The target was holo-[acyl-carrier-protein] synthase from Gammaproteobacteria.

Target sequence: MIHGIGTDIVDIRRIQSAVDQFGDRFPARILGQNELTQYGLLSNSGKARFLAKRFSLKEAAAKALGTGFRNGVILKNFNLSHDELGKPLLRLSGKAREIAQANGVNESHVSLSDEKNYTVAYVIMTT

Starting binder sequence: MGFSPRILRLVVELVAEEMPGRSDRDIAREMYRRFKHDFAAPGQREALRAYRREFNAEAADALLEALQ

Co-folded model of the target and the binder:
């Protein structure tokens, strides 16, 4: 059964502008520790795209969960990984995981796409 | 193009951290000074109203006033 669906689209240039303005304070609001390590290894243009993908995914995930970023749910509760074949996987932690478990959500399905200036994420959570 | 409500939330918080003890009006003035071009983009009043509903009414009201 579908618990929820979420989508979000982000202009990468907006993310680049925020990184330019605030330096590392901006990604630190979005990324968890493992993601920050990956982020630090990227070129500047790679950084903006990486951050935009993570932001759009985490926004879409919070919509799919049904909470948004309320009741203790934060951006860092959502983490993107990939399987052996490169398929994107979403892992929940903290309050987001607790809420998902309480609602019987046992799988999350994610897809990301981007163009030169935009990234979009889709998340479906199933019971 | 301008701010989405979700990015606006993060940016307002970051600017506010730079200005401890300052009013919502002072923070809004600084936001407008730094990001004048973004606030001039089409649809920014609607984005601010969405931000107001979802995140922070007082900060949003100060920003809407500064757009005048």
């Amino acid at each position: 059964m579908i618990h929820g669906i979420g989508t979000d689209i982000v202009d990468i240039r907006r993310i680049q502008s925020a990184v330019d303005q605030f330096g590392d304070r901006f990604p630190a609001r979005i990324l968890g520790q493992n993601e920050l390590t990956q982020y630090g290894l990227l070129s500047n243009s790679g950084k903006a795209r990486f951050l935009a993908k993570r932001f759009s995914l985490k926004e879409a995930a919070a919509k799919a969960l049904g909470t948004g970023f309320r009741n203790g749910v934060i951006l860092k509760n959502f983490n993107l990984s990939h399987d052996e074949l490169g398929k994107p996987l979403l892992r929940l932690s903290g309050k987001a995981r607790e809420i998902a478990q309480a609602n019987g959500v046992n799988e999350s399905h994610v897809s990301l796409s981007d163009e030169k200036n935009y990234t979009v994420a889709y998340v479906i959570m199933t019971t | 193009m301008g701010f989405s409500p979700r990015i606006l939330r993060l940016v307002v918080e970051l600017v506010a951290e730079e200005m401890p003890g300052r009013s919502d009006r002072d923070i809004a003035r600084e936001m407008y000074r730094r990001f004048k071009h973004d606030f001039a983009a089409p649809g920014q009043r609607e984005a601010l109203r969405a931000y107001r509903r979802e995140f922070n009414a007082e900060a949003a009201d100060a920003l809407l006033e500064a757009l005048q």

All structures were modeled, and every effect on binding is a prediction drawn from them rather than a measurement.

The first variant carried Glu13Ser/Leu14Asp/Glu18Asp in helix 1 of the binder. Glu13 and Glu18 had formed salt bridges with target Arg29 and Arg25, respectively, and Leu14 had lain against target Phe22, Arg25, Phe26 and Arg29. Predicted binding dropped sharply, and the starting design remained the template. The variant could not be placed reliably on the target. Putting a charge against two aromatic rings while removing or shortening the neighboring acids was probably costly, although the effects could not be separated.

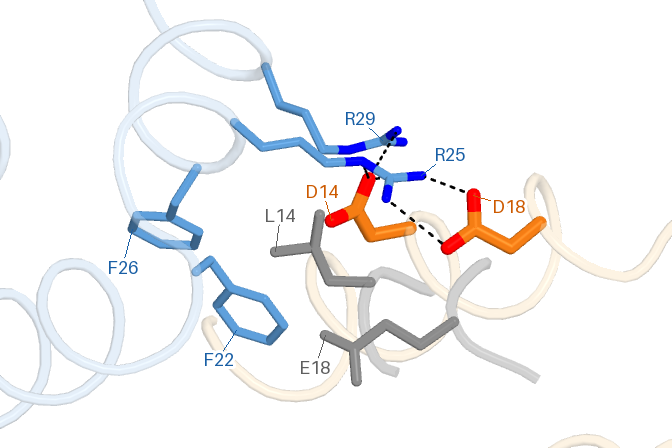
Leu14Asp and Glu18Asp near target Phe22, Arg25, Phe26 and Arg29, with old side chains in gray, new ones in orange and target residues in blue. These views use one predicted model apiece and draw its polar contacts as dashes; the text goes by what most predictions agree on, which may be fewer bonds.

Phe39Leu altered a helix 2 residue that had no stable contact with the target. The prediction was a better binder, which became the template. Leu39 also made no stable contact, but binder Met1 now reached target Asp11 and Tyr118, and binder Phe35 reached Ser17, while binder Ile7 left Arg14. The benefit was presumably indirect, perhaps through a change in how the binder's helices settled together.

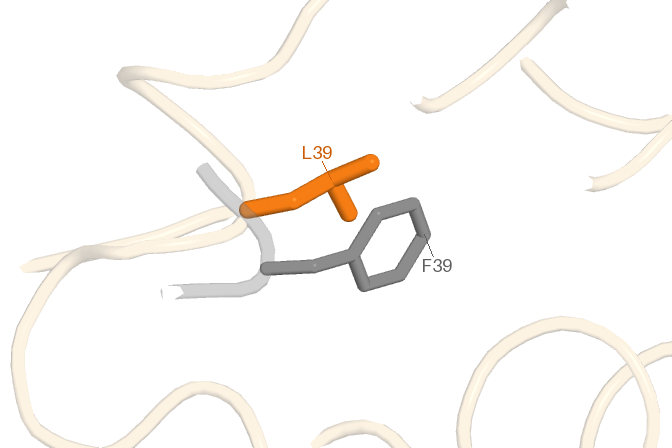
Phe39Leu, with no target residue near enough to be drawn.

Phe3Val/Ile7Lys/Phe35Tyr changed three hydrophobic binder residues. Phe3, in the N-terminal loop, had rested against target Arg14, Ile7 in helix 1 against Ile15 and Phe55, and Phe35 in helix 2 against Ser17, Gln21 and Phe22. In the modeling, this variant performed far worse than the template. No dependable binding arrangement emerged. A lysine facing nonpolar target residues was a plausible cause, but the other substitutions may have contributed.

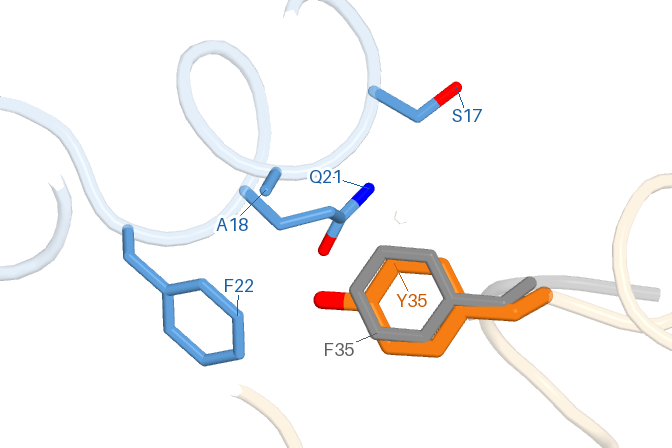
Phe35Tyr, with the variant overlaid on the earlier design's pose, near target Ser17, Ala18, Gln21 and Phe22.

Met1Ser replaced the binder's first residue, which had contacted target Asp11 and Tyr118 and made backbone hydrogen bonds with Asp11 and Arg14. The predicted interaction was strengthened, and the substitution was carried forward. Ser1 kept both backbone bonds and added one with Tyr118. The terminus may have been held mainly through the backbone, with little need for the long, flexible methionine side chain.

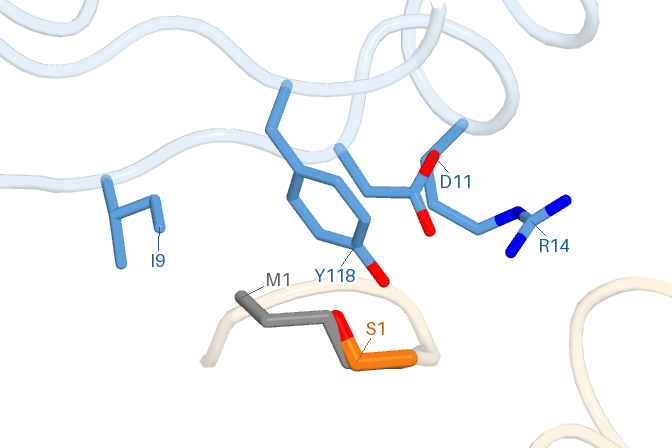
Met1Ser beside target Ile9, Asp11, Arg14 and Tyr118.

Leu14Gln changed only the binder leucine that lay among target Phe22, Arg25, Phe26 and Arg29. Computed binding dropped, and leucine was retained. Gln14 still touched Phe22 and Arg29 and hydrogen-bonded to the latter, but it lost Phe26 and the backbone bond with Arg25. Binder Glu17 also lost its salt bridge to Arg25. A polar amide apparently could not replace nonpolar contact with the aromatic rings.

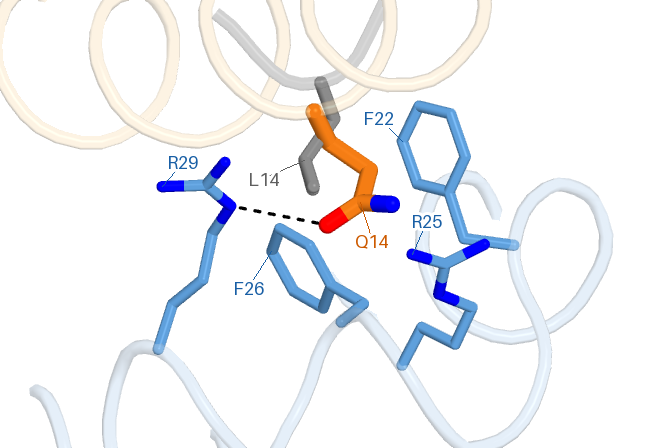
Leu14Gln among target Phe22, Arg25, Phe26 and Arg29.

Phe3Val/Glu18Ile/Phe35Trp affected the binder's Phe3 contact with target Arg14, its Glu18 salt bridge with Arg25, and its Phe35 contacts with Ser17, Gln21 and Phe22. The predicted result was a worse binder, which was set aside. Val3 only grazed Arg14, and Ile18 touched Arg25 without pairing with its charge. Trp35 hydrogen-bonded to Ser17 and lay against Ala18, Gln21 and Phe22. The losses at the two arginines may have outweighed anything the larger ring offered, though no substitution was tested alone.

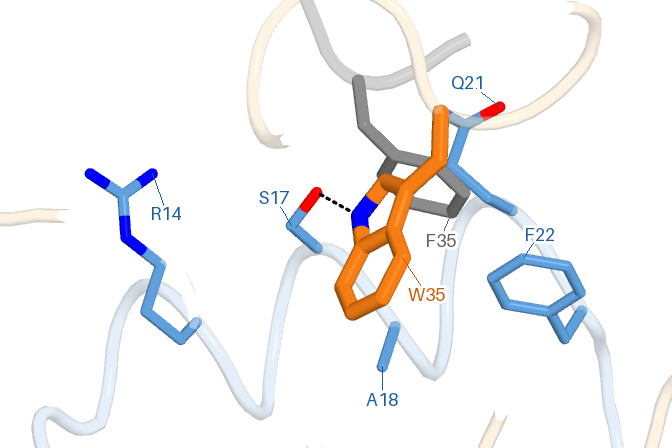
Phe35Trp near target Arg14, Ser17, Ala18, Gln21 and Phe22.

Ala16Arg introduced a long, charged side chain at a helix 1 position with no lasting target contact. The variant was predicted to perform on par with the template, which was kept. Arg16 likewise found no partner on the target, suggesting that this position faced away from the interface.

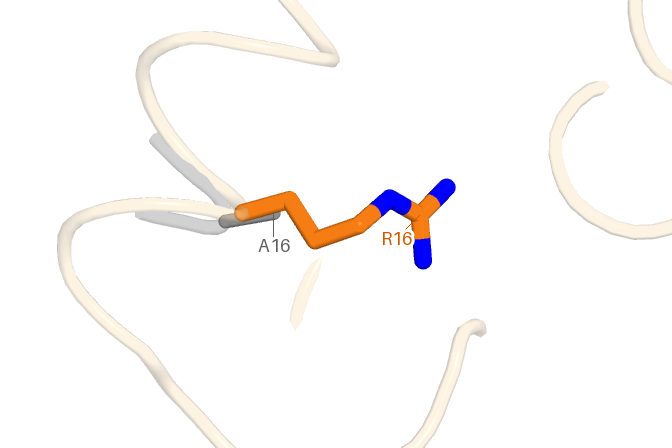
Ala16Arg, with no target residue within drawing range.

Leu14Glu placed an acid where the binder leucine had touched target Phe22, Arg25, Phe26 and Arg29. The modeled interaction was weakened, and the template was unchanged. Glu14 formed salt bridges with both arginines and still touched Phe22, but like glutamine it lost Phe26 and the backbone bond with Arg25. Even two salt bridges seemed insufficient to pay for removing water from a charged group and giving up hydrophobic contact.

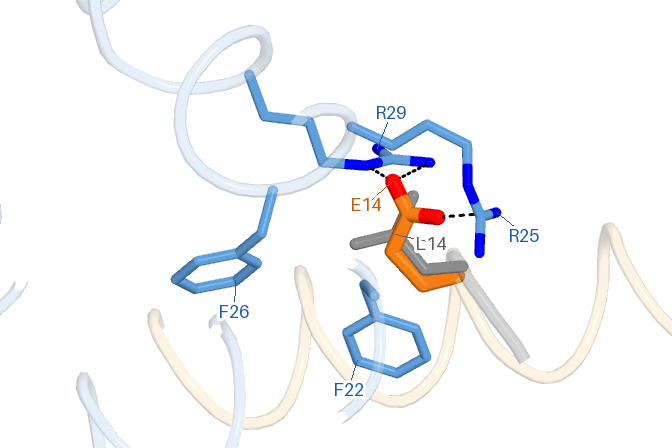
Leu14Glu among target Phe22, Arg25, Phe26 and Arg29.

Ser1Phe replaced the binder serine that made backbone hydrogen bonds with target Asp11, Arg14 and Tyr118. Predicted binding stayed level, and serine was retained. Phe1 kept the bonds with Asp11 and Arg14 and laid its ring against Ile9 and Tyr118, which may have offset the lost bond. Since such different side chains were comparable, size alone did not explain the earlier gain over methionine.

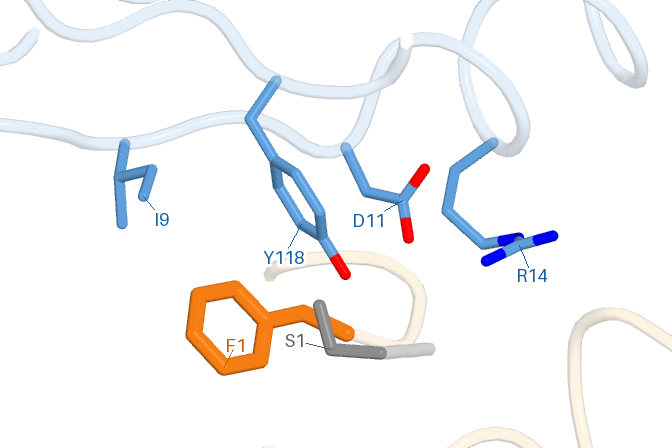
Ser1Phe beside target Ile9, Asp11, Arg14 and Tyr118.

Arg6Met/Val15Leu/His37Glu combined two helix 1 substitutions with one in helix 2. Binder Arg6 had contacted target Phe55 and Phe69 and formed a salt bridge with Glu59, Val15 had touched Phe22, and His37 had made no stable contact. The models indicated a better binder, and all three substitutions entered the template. Met6 gave up the salt bridge and lay against target Phe55, Phe69 and Leu75. Leu15 stayed on Phe22, Glu37 had no steady partner, and binder Phe35 gained Ala18, while Ser1 lost its bonds with Asp11 and Tyr118. A nonpolar residue at position 6 plausibly suited its hydrophobic neighbors, but the gain could be assigned only to the set.

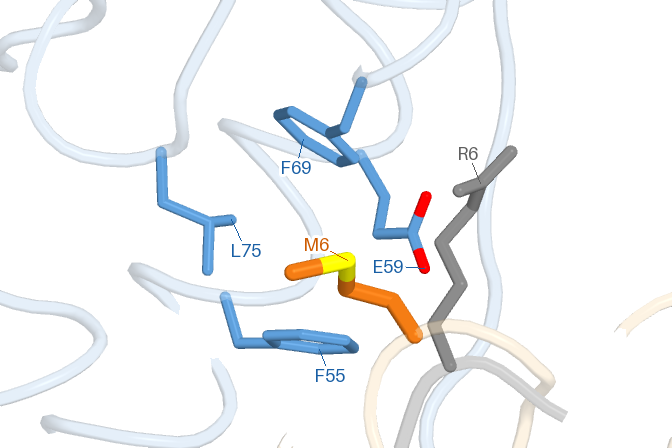
Arg6Met near target Phe55, Glu59, Phe69 and Leu75.

Leu15Met exchanged the binder leucine beside target Phe22 for an unbranched nonpolar residue. The variant's computed performance matched that of the template, and leucine stayed. Met15 also touched Phe22, although the Leu14 backbone bond with target Arg25 and the Phe35 contact with target Ala18 disappeared. The position appeared to need no precise side-chain shape.

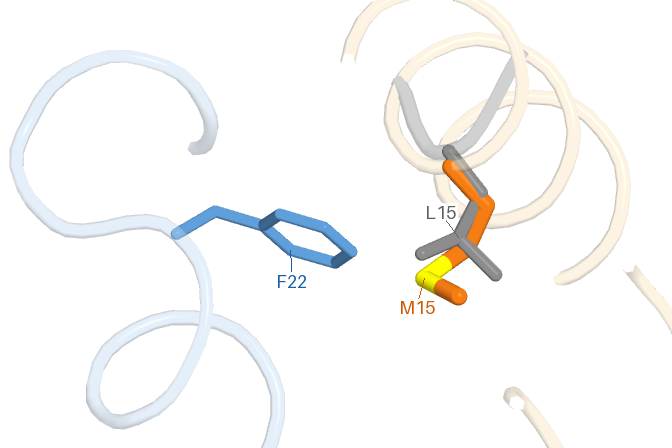
Leu15Met beside target Phe22.

Met6Tyr put an aromatic ring where the binder methionine had met target Phe55, Phe69 and Leu75. The predicted interaction was preserved, and methionine was kept. Tyr6 touched the same three residues, and binder Ser1 regained its bonds with Asp11 and Tyr118. This hydrophobic patch seemed to accept either a flexible chain or a ring.

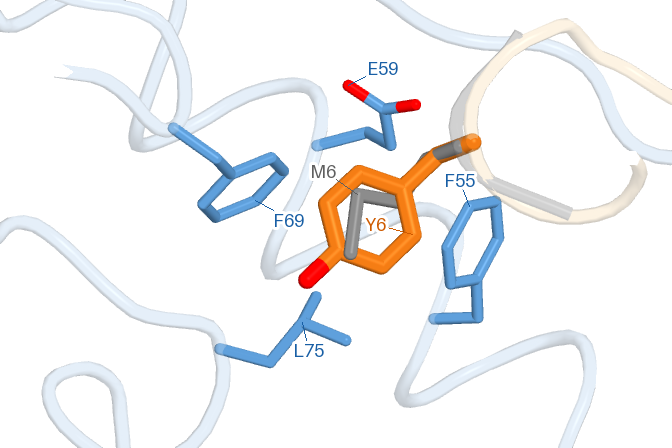
Met6Tyr near target Phe55, Glu59, Phe69 and Leu75.

Asp38Gly removed a helix 2 side chain that had formed a salt bridge with target Arg14 and a hydrogen bond with Ser17. Modeled binding stayed level, so the template was unchanged. Gly38 made only marginal contact with Arg14, and binder Ser1 again recovered its bonds with Asp11 and Tyr118. The aspartate's interactions may have added little net benefit, as is common for polar pairs that compete with water.

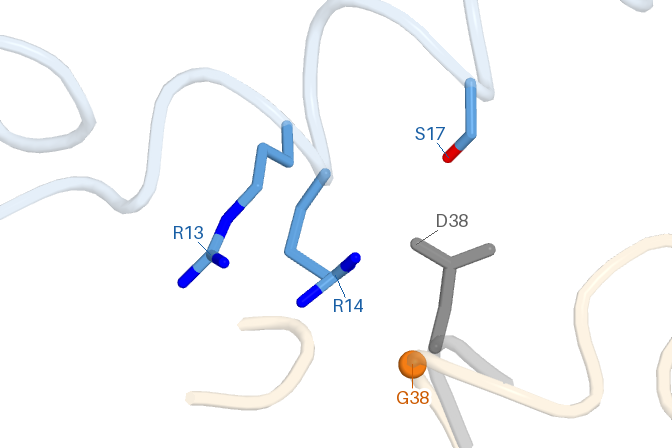
Asp38Gly near target Arg13, Arg14 and Ser17.

Leu10Tyr enlarged a helix 1 residue that had contacted target Phe26, Arg29, Ile30 and Leu75. No change in binding was predicted, and leucine was retained. Tyr10 kept all of these contacts except Phe26, and the same Ser1 bonds reappeared. The ring probably supplied enough nonpolar surface to stand in for leucine.

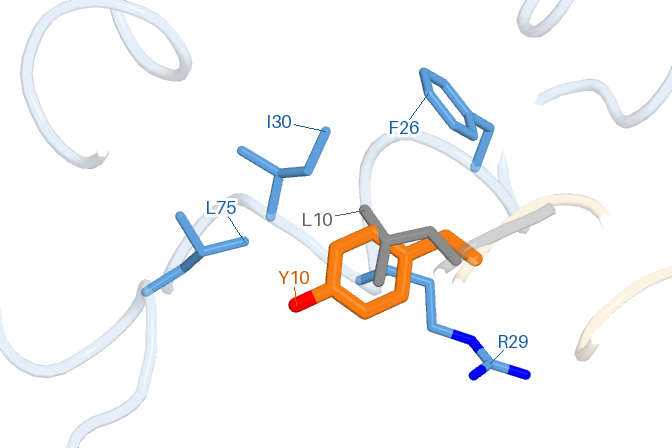
Leu10Tyr among target Phe26, Arg29, Ile30 and Leu75.

Ile7Tyr/Arg9Val/Glu13Asp lay entirely in helix 1. Binder Ile7 had rested against target Ile15 and Phe55, Arg9 had brushed Phe69, and Glu13 had paired with Arg29. The variant was predicted to perform far worse than the template and was discarded. Tyr7 contacted Arg14, Ile15, Ala18, Phe26 and Phe55 and hydrogen-bonded to the Arg14 backbone. Val9 had no stable contact, and Asp13 kept the salt bridge. Elsewhere, binder Leu10, Phe35 and Asp38 lost target Arg29, Ala18 and Ser17, respectively. The bulky tyrosine may have shifted the binder, but the contacts did not readily explain so large a decline.

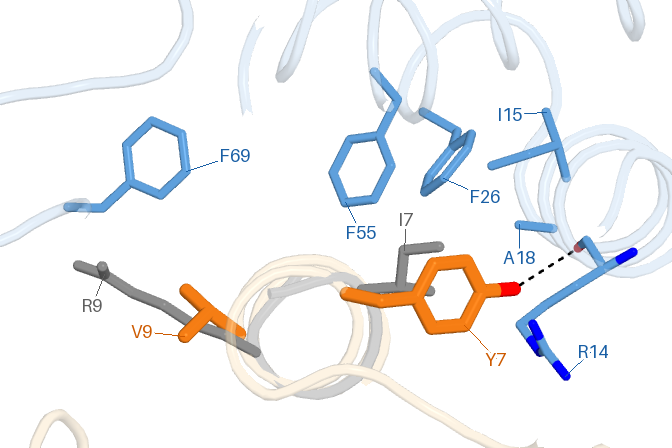
Ile7Tyr and Arg9Val near target Arg14, Ile15, Ala18, Phe26, Phe55 and Phe69.

Leu10Asp/Glu18Gln/Phe55Ala involved helices 1 and 3. Binder Leu10 had touched target Phe26, Arg29, Ile30 and Leu75, Glu18 had touched Phe22 and paired with Arg25, and the binder's own Phe55 had lightly contacted target Phe69. The computed interaction was greatly weakened, and none of the substitutions was kept. Asp10 gained a salt bridge with Arg29 but lost Ile30 and Leu75. Gln18 retained only Phe22, and Ala55 had no stable contact. A charge in the hydrophobic patch was a likely cause, although the lost Arg25 pairing or poorer packing within the binder could have shared responsibility.

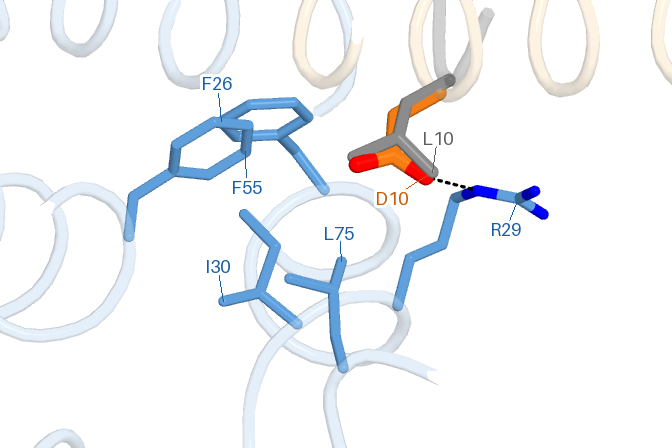
Leu10Asp near target Phe26, Arg29, Ile30, Phe55 and Leu75.

Ile7Arg replaced only the binder isoleucine that met target Ile15 and Phe55. Predicted binding dropped, and isoleucine was retained. Arg7 stayed against Phe55 but exchanged Ile15 for Arg14. Binder Phe3 lost target Arg14, and Phe35 lost Ser17 and Ala18. New contacts elsewhere, including a salt bridge from binder Glu37 to Arg14, did not compensate. Together with the lysine and tyrosine variants, this suggested that the site preferred a compact, nonpolar side chain.

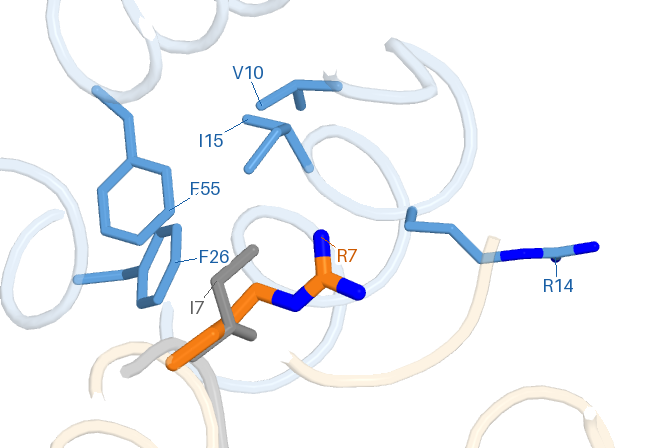
Ile7Arg near target Val10, Arg14, Ile15, Phe26 and Phe55.

The best design overall carried Met1Ser/Arg6Met/Val15Leu/His37Glu/Phe39Leu. It was predicted to bind far better than the starting design, and its interface was modeled with confidence.

Final binder sequence: SGFSPMILRLVVELLAEEMPGRSDRDIAREMYRRFKEDLAAPGQREALRAYRREFNAEAADALLEALQ

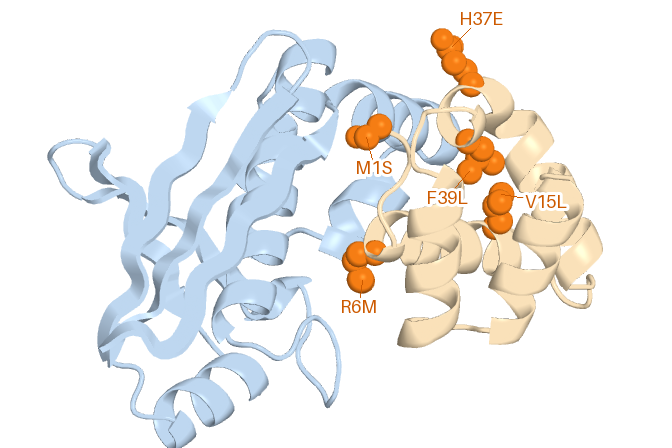
The final complex, with the target in pale blue, the binder in pale orange and side chains that differ from the start as orange spheres.

The predictions favored a hydrophobic face on binder helix 1, formed by positions 6, 7, 10, 11, 14 and 15, covering target Ile15, Phe22, Phe26, Ile30, Phe55, Phe69 and Leu75. Leu14 and Ile7 were the clearest preferences, since every single substitution at either lowered predicted binding. Positions 6 and 10 accepted tyrosine in place of methionine and leucine, respectively, and position 15 accepted leucine or methionine.

Beside this face, binder Glu13, Glu17 and Glu18 paired with target Arg25 and Arg29, while Phe3 covered Arg14 and Phe35 covered Ser17, Ala18, Gln21 and Phe22. The predictions were consistent with keeping these acids and rings, although none was changed alone. Serine or phenylalanine was favored at position 1 and leucine at position 39, whereas positions 16 and 38 tolerated the changes tried. The models argued chiefly against polar or charged residues at position 14, charge at position 7, and probably charge at position 10 or bulk at position 7, even when these created new salt bridges or hydrogen bonds.